# Point mutations in a minibinder against a bacterial glyoxalase-family protein

The starting design is a helical minibinder of 78 residues with no well-defined position on its target, a bacterial protein of the glyoxalase/bleomycin resistance protein/dioxygenase superfamily. Every structure and binding outcome described here is computed, not measured.

Target sequence: MRPPTIVQATPRSGSSSGAQVSYHGLHRGSARSRVTGGAGWDDGGMNEEVIPILRVADAATAVEWYERLGFAAQWEHRFEPGLPAFVEVARGALKLFLSEHEGDARPDTLVYLRVRDLDAVAEAFGAQIEHADWGREIELRDPDGNRLRVGAPPA

Starting binder: ETAKEMYDRFFRFFRWAMIELRSLIRDGVPDTVEQVRAAFRAEARKDGITDEQFEEGIFPTLKEQIEKANAARAAAAQ

Backbone model:
């Protein structure tokens, strides 16, 4: 995602040069009420999430790497052949976006993942588990230099 | 508007749409591709995305996810 200029009231340039278009981040209404006609659904069904967006140079390569960490691609999108891809990968409730879009995220992003199978992950990557008072963890680097700290509670 | 600016705008909409659709699917809404199409097309118009652009460049991926979810739901109900 190219972040909007949200800390400044400056609109993005283009045919929609009005500030309103540049500020359409999270203010858009929910599609839910239009799909259901409002019947049978309450607002209590909406869950909040945090989904990190990681910058990757090549989505296919990145997906193969994240598969070793137990993720699976949920969908991939390109608007046209040759344009940047955007992918969701998931491992149970853990979700990440992998973006080839230059403006979405900086390379070398750090994410902490808490998992139940740290020993299996460490073995798959040949990593030694570090032990600390707060838990056990390893640090992995994906092909693009993003850092994944993968941890579990103390043994 | 440059091509880059246009694709950035489409990309922001597409990301919102996929997140919103995932929430709808998780909650068991909806059974029909056409209801989803109409709702998301209406939202795309607010971002200056034409119906043709939506149908050709955005909705096919949404449709695929709806159909995948409906097939999984049908299999679980047997």
């Amino acid at each position: 995602m190219r972040p909007p200029t949200i800390v400044q009231a400056t609109p993005r340039s283009g045919s929609s040069s009005g500030a309103q278009v540049s500020y359409h981040g999270l203010h858009r209404g929910s599609a839910r009420s239009r799909v259901t006609g409002g019947a049978g659904w309450d607002d209590g069904g909406m869950n909040e999430e945090v989904i990190p967006i990681l910058r990757v140079a090549d989505a296919a390569t990145a997906v193969e790497w994240y598969e070793r960490l137990g993720f699976a691609a949920q969908w991939e999108h390109r608007f046209e052949p040759g344009l940047p891809a955007f992918v969701e990968v998931a491992r149970g409730a853990l979700k990440l976006f992998l973006s080839e879009h230059e403006g979405d995220a900086r390379p070398d992003t750090l994410v902490y993942l808490r998992v139940r199978d740290l020993d299996a992950v460490a073995e798959a990557f040949g990593a030694q588990i570090e032990h600390a008072d707060w838990g056990r963890e390893i640090e992995l680097r994906d092909p693009d230099g993003n850092r994944l700290r993968v941890g579990a509670p103390p043994a | 508007e440059t091509a880059k600016e246009m694709y950035d705008r489409f990309f922001r909409f597409f990301r919102w749409a996929m997140i919103e659709l995932r929430s709808l699917i998780r909650d068991g809404v909806p059974d029909t591709v056409e209801q989803v199409r109409a709702a998301f097309r209406a939202e795309a118009r607010k971002d200056g995305i034409t119906d043709e652009q939506f149908e050709e460049g955005i909705f096919p991926t949404l449709k695929e996810q709806i159909e995948k979810a409906n097939a999984a739901r049908a299999a679980a109900a047997q």

Each trial makes one mutation in the current lead, initially the starting design, and is judged against it.

## Trial 1: Gln35Glu

Gln35Glu, in the binder's second helix, leaves predicted affinity about the same. An amide becomes a carboxylate of similar size, and the new charge finds no consistent partner on the target.

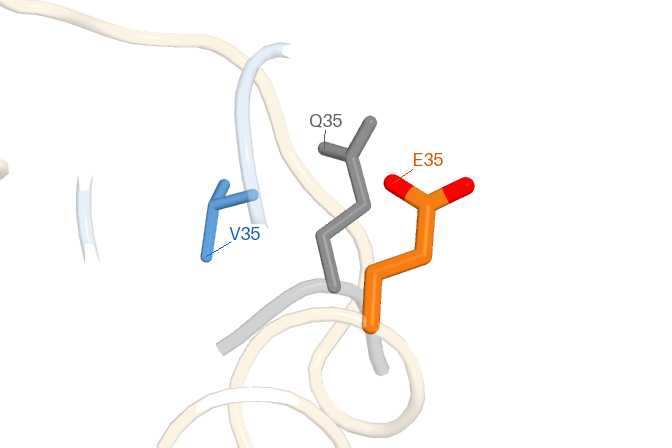
Gln35Glu near target Val35, with the old side chain in gray, the new one in orange and target residues in blue. The close-ups each come from a single predicted structure, whose polar contacts are dashed; a bond that most other predictions lack is treated as absent in the text.

## Trial 2: Arg26Thr

In the first helix, Arg26Thr is computed to be roughly neutral. It trades a long, positive side chain for a short, polar one, and the binder's placement remains uncertain.

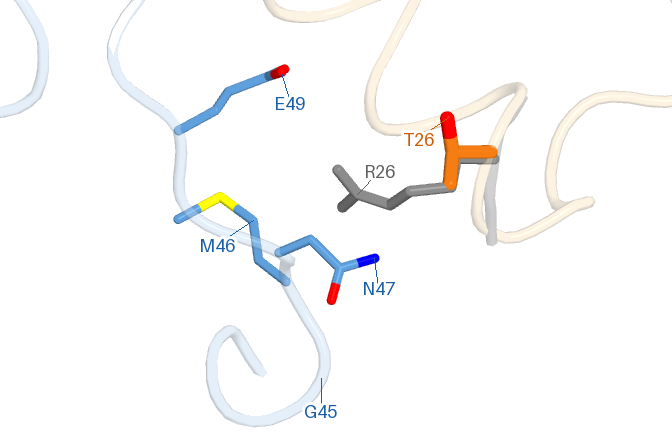
Arg26Thr with target Gly45, Met46, Asn47 and Glu49.

## Trial 3: Ile58His

Predicted affinity is lower with Ile58His, in the third helix. A polar ring replaces a hydrophobic side chain, but neither version docks reliably enough for contacts to explain the loss.

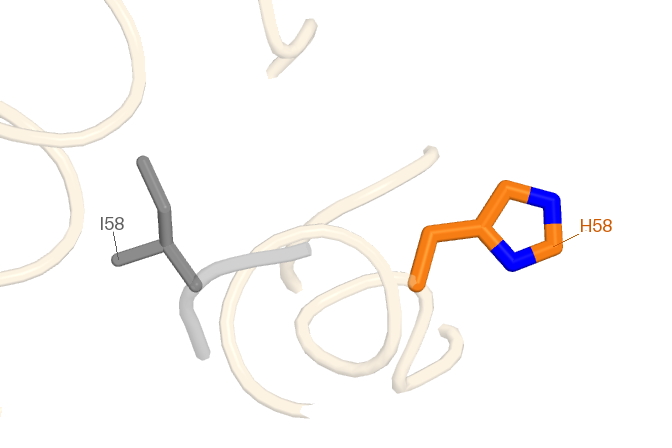
Ile58His, with the old binder laid onto the new pose and no target residue close enough to draw.

## Trial 4: Arg15Tyr

Arg15Tyr, in the first helix, makes little difference to predicted affinity. Unlike the starting arginine, the tyrosine can be located: it lies against target Ile53, Phe86, Phe97 and Asp104, and hydrogen-bonds to the aspartate. These plausible contacts bring no clear gain, so arginine stays.

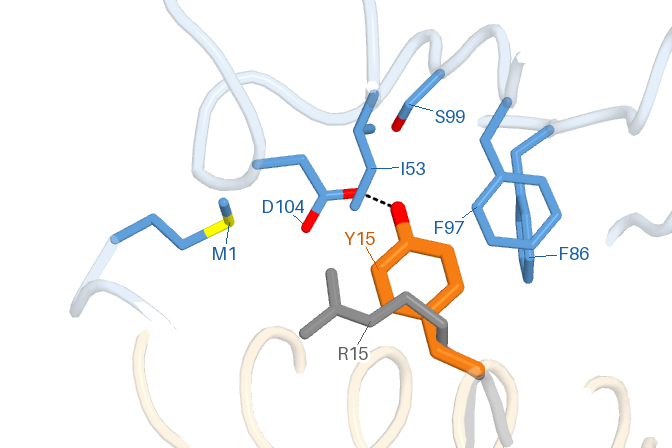
Arg15Tyr among target Ile53, Phe86, Phe97 and Asp104.

## Trial 5: Glu20Ala

Glu20Ala, also in the first helix, is computed to be unfavorable. Alanine generally suits helices, so the missing carboxylate may be the cause, although neither pose is certain enough to identify a lost interaction.

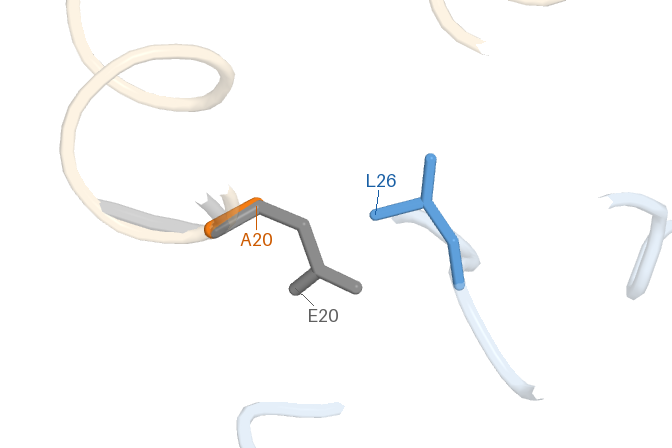
Glu20Ala near target Leu26, with the old binder laid onto the new pose.

## Trial 6: Ala39Tyr

With Ala39Tyr in the second helix, predicted affinity is essentially unchanged. Adding a large aromatic ring here still leaves the binder without a settled site.

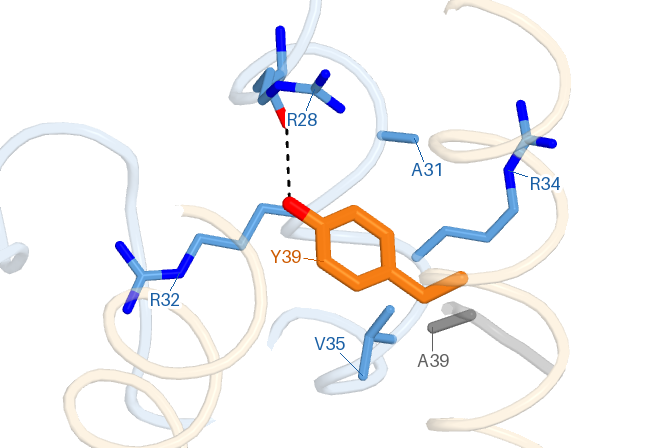
Ala39Tyr with target Arg28, Ala31, Arg32, Arg34 and Val35.

## Trial 7: Gln35Arg

Gln35Arg lowers predicted affinity. Since this second-helix position tolerates glutamate, arginine's positive charge or extra length may be responsible, but there is no dependable pose to check that against. The starting design remains the current lead.

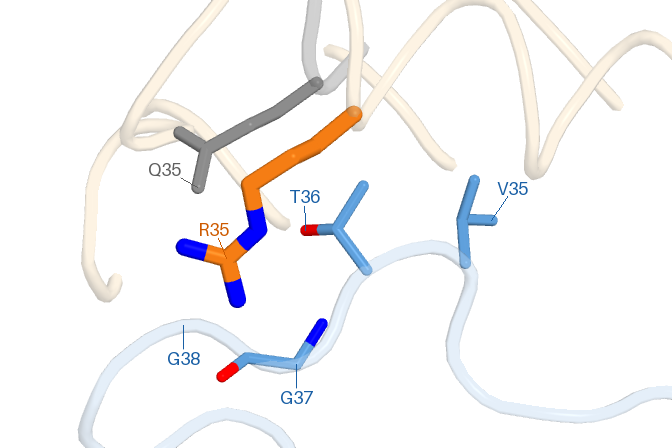
Gln35Arg beside target Val35, Thr36, Gly37 and Gly38.

## Trial 8: Phe11His

Predicted affinity is far higher with Phe11His, in the first helix. The previously unsettled binder now takes a defined pose, with His11 resting against target Phe86, His101 and Asp104 and hydrogen-bonding to the latter two. Histidine keeps a flat ring for packing and adds nitrogens that can donate or accept hydrogen bonds, which probably suits this junction of an aromatic strand residue and a polar loop. This variant becomes the current lead.

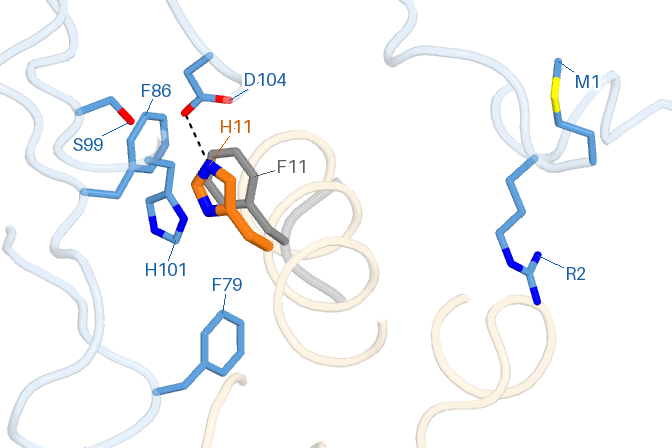
Phe11His with target Phe79, Phe86, Ser99, His101 and Asp104.

## Trial 9: His11Glu

At the same position, His11Glu is computed to be strongly unfavorable. The ring that engages target Phe86, His101 and Asp104 is gone, and the pose becomes uncertain again. Glutamate would also bring a negative charge toward Asp104. Taken with phenylalanine, this suggests that the site needs both a ring and hydrogen bonding, and His11 is kept.

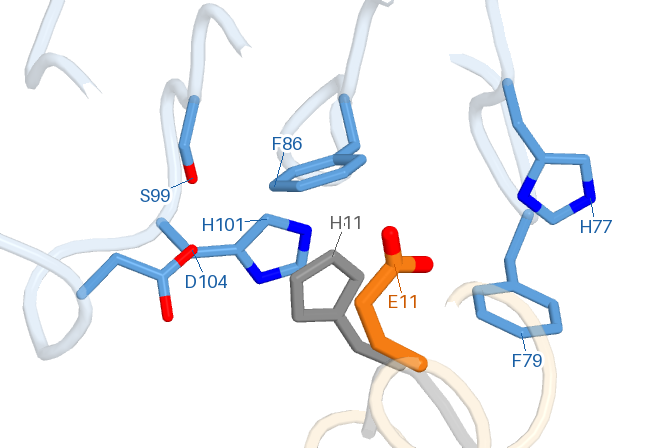
His11Glu with target His77, Phe79, Phe86, His101 and Asp104.

## Trial 10: Arg22Leu

Further along the first helix, Arg22Leu raises predicted affinity. The arginine touches target Ile51 but holds its positive charge close to target Lys95, whereas leucine sits against target Phe97. Relief of that repulsion, together with hydrophobic packing, is a likely explanation.

The binder also shifts, bringing its Arg15, Leu24 and Thr61 against target Asp104, Val35 and His77, respectively, so some of the benefit may arise elsewhere. The current lead now carries His11 and Leu22.

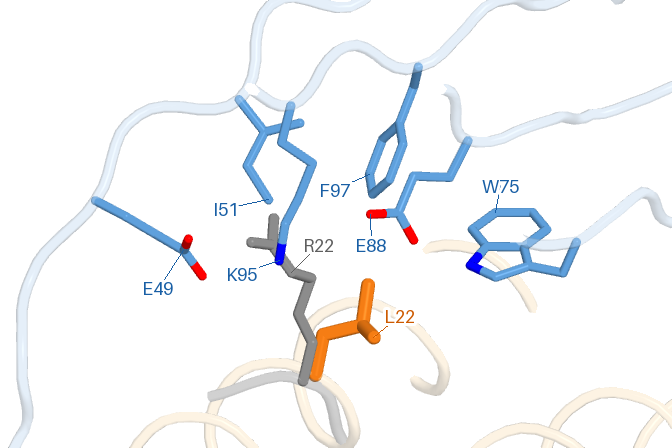
Arg22Leu among target Glu49, Ile51, Trp75, Glu88, Lys95 and Phe97.

## Trial 11: Ser23Ala

Predicted affinity holds steady with Ser23Ala, in the first helix. Serine hydrogen-bonds to target Arg32, which alanine only grazes, while a salt bridge appears between binder Lys4 and target Glu102. Either the hydrogen bond is worth little or the new pair offsets its loss. Ser23 stays.

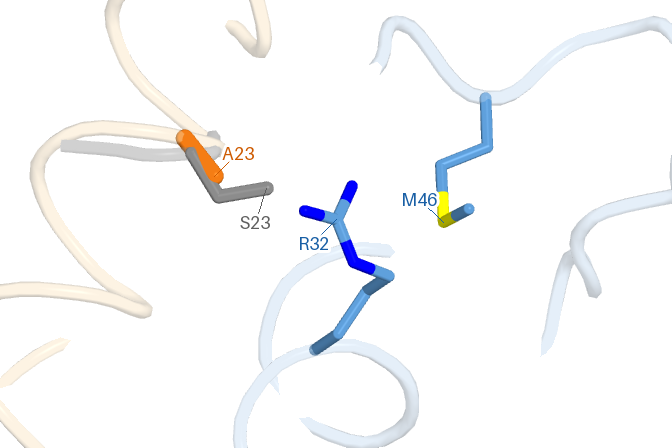
Ser23Ala beside target Arg32 and Met46.

## Trial 12: Gly57Tyr

Gly57Tyr, in the third helix, is computed to be about neutral. The backbone hydrogen bond to target His77 survives, and the tyrosine adds packing with target Phe79 and a hydrogen bond to target Glu80. Binder His11 and Ala39 gain contact with target Phe79 and Ala31, respectively, but binder Thr61 leaves His77. The added contacts yield no clear net benefit, and glycine is retained.

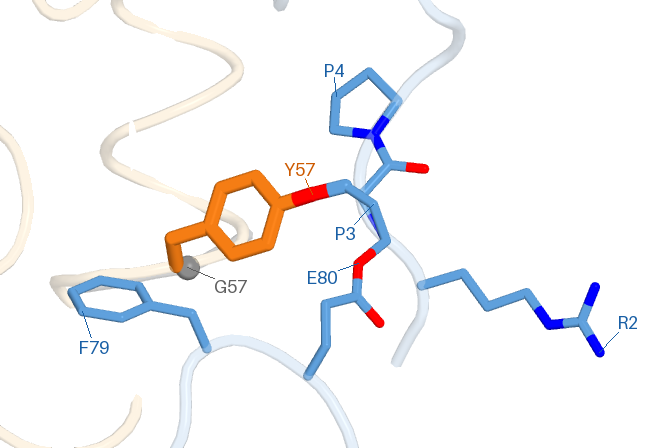
Gly57Tyr near target Phe79 and Glu80, with the old binder laid onto the new pose.

## Trial 13: Ala42Glu

In the second helix, Ala42Glu leaves predicted affinity much as it is. Both side chains lie against target Arg34, and glutamate forms no salt bridge despite its complementary charge. Binder Asp27 picks up a contact with target Met46, but the current lead is unchanged.

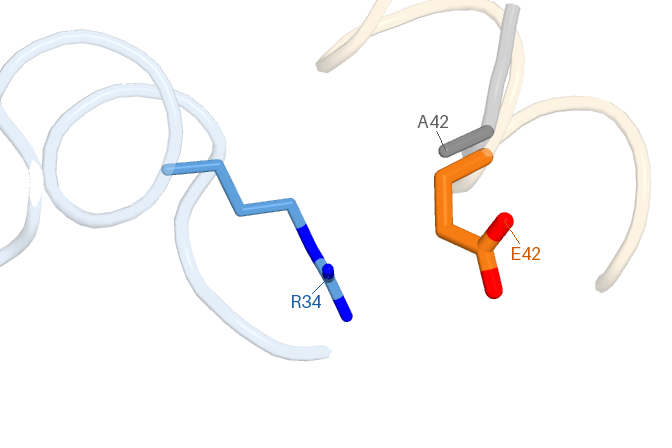
Ala42Glu next to target Arg34.

## Trial 14: Ala42Asp

Ala42Asp is likewise computed to be neutral. The shorter acid both touches target Arg34 and forms a salt bridge with it, but binder Glu43 loses its own bridge to that arginine, so one pairing may simply replace another. Binder Lys46 is no longer close to the like charge of Arg34, binder Lys4 pairs with target Glu102, and binder Trp16 loses contact with target Ala31. The mutation is not carried forward.

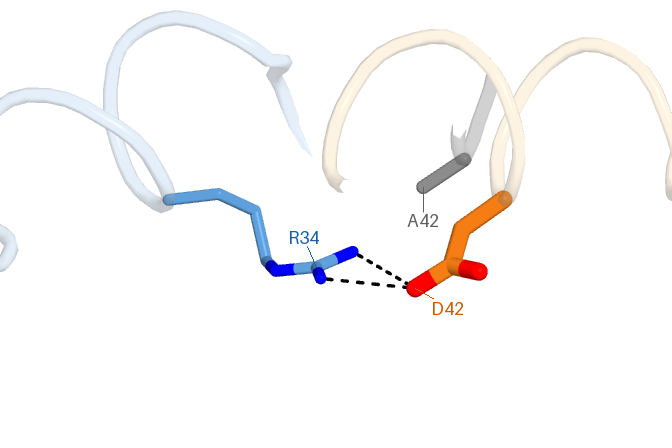
Ala42Asp next to target Arg34.

## Trial 15: Arg12Gly

Predicted affinity falls with Arg12Gly, in the first helix. Neither residue contacts the target consistently, yet the pose shifts and binder Leu24 comes away from target Val35. Glycine's flexibility may loosen the helix that carries much of the interface.

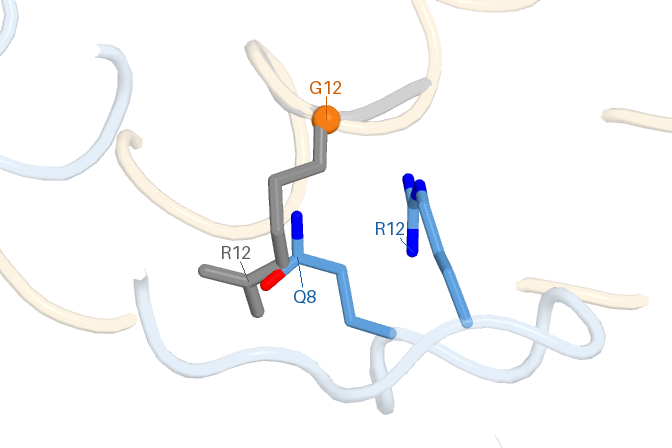
Binder Arg12Gly with the target's Gln8 and Arg12, the old binder laid onto the new pose.

## Trial 16: Phe14Ser

Phe14Ser, in the same helix, gives far lower predicted affinity. Phenylalanine nestles against target Trp75, His77 and Phe86, all strand residues, while serine merely brushes target His77 and Phe79. The binder moves: its Leu22 trades target Phe97 for Trp75, its Arg15 stops packing against target Asp104, and its Arg26 loses packing with target Asn47 and approaches the positive Lys95. The phenyl ring therefore seems to anchor the helix on this aromatic surface.

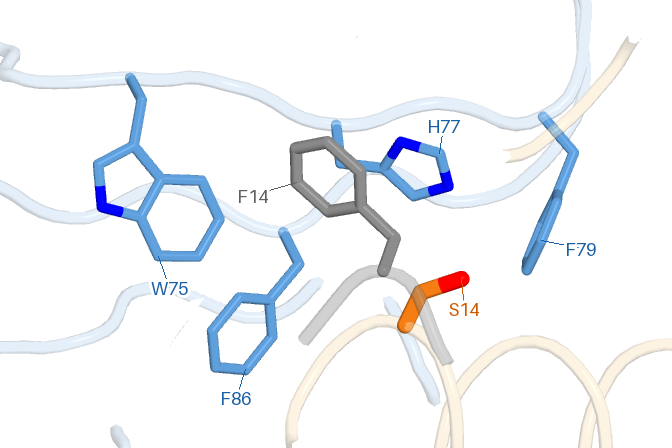
Phe14Ser with target Trp75, His77, Phe79 and Phe86.

## Trial 17: Arg12Trp

Arg12Trp is computed to be highly unfavorable. Like arginine, tryptophan has no lasting partner on the target, so contacts do not explain the result. Since both glycine and tryptophan do worse, arginine may serve the binder's own structure as a polar, helix-favoring residue.

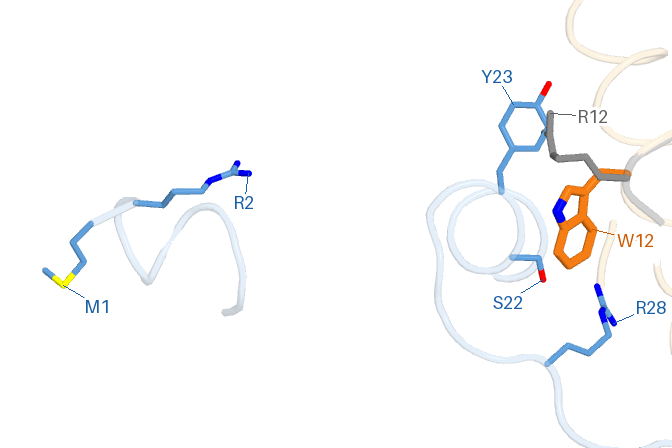
Binder Arg12Trp with target Met1, Arg2, Ser22, Tyr23 and Arg28.

## Trial 18: Leu22Pro

With Leu22Pro, predicted affinity drops sharply. Leucine's contact with target Phe97 gives way to a binder that cannot be placed reliably. Proline lacks a backbone amide hydrogen and probably distorts the first helix.

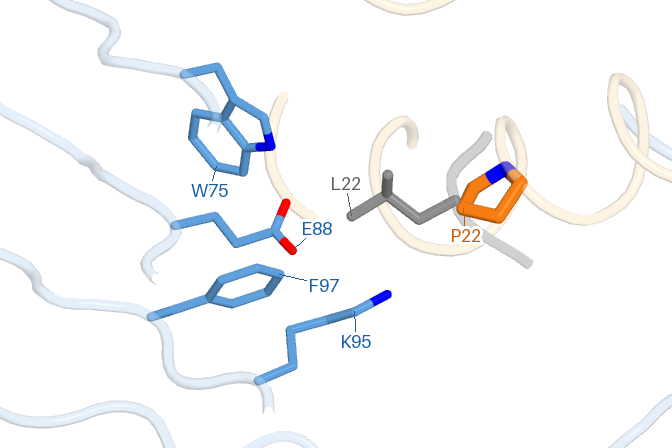
Leu22Pro with target Trp75, Glu88, Lys95 and Phe97, the variant laid onto the earlier design's pose.

## The final design: Phe11His and Arg22Leu

The best design of the series is the variant from trial 10, carrying Phe11His and Arg22Leu. Its predicted affinity is far higher than that of the start, and its modelled interface is well defined.

Final binder: ETAKEMYDRFHRFFRWAMIELLSLIRDGVPDTVEQVRAAFRAEARKDGITDEQFEEGIFPTLKEQIEKANAARAAAAQ

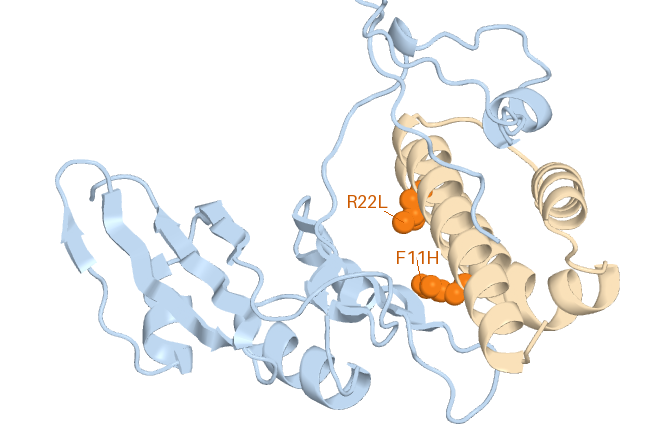
The final complex, with the target in pale blue, the binder in pale orange and the mutated side chains, His11 and Leu22, as orange spheres.

## What this target wants from a binder

The predictions favor a helix that lays rings and hydrophobic side chains across the target's aromatic strands, with polar groups facing the adjoining loops. The evidence is clearest at three binder positions. Position 11 prefers histidine, which can pack against target Phe86 while hydrogen-bonding to His101 and Asp104. Position 14 strongly prefers phenylalanine to serine against target Trp75, His77 and Phe86. Position 22 favors an uncharged, helix-compatible side chain such as leucine beside target Phe97.

Around this core, the model pairs opposite charges. Binder Arg15 and Arg26 meet target Asp104 and Glu49, while binder Asp27, Glu43 and Asp47 engage the basic patch of target Arg28, Arg32 and Arg34. Binder Tyr7, Phe10 and Ile58 surround target Phe79. The individual worth of these contacts is less certain, although results in the starting design support keeping Ile58, as well as Glu20, which hydrogen-bonds to the backbone of target Arg32 in the final model.

Extra contacts from binder positions 42 and 57 bring no clear predicted gain. The predictions disfavor an acid at 11, a small polar residue at 14, arginine or proline at 22 and, in the starting design, arginine at 35. They also favor keeping binder Arg12 over glycine or tryptophan, even though it makes no consistent contact with the target.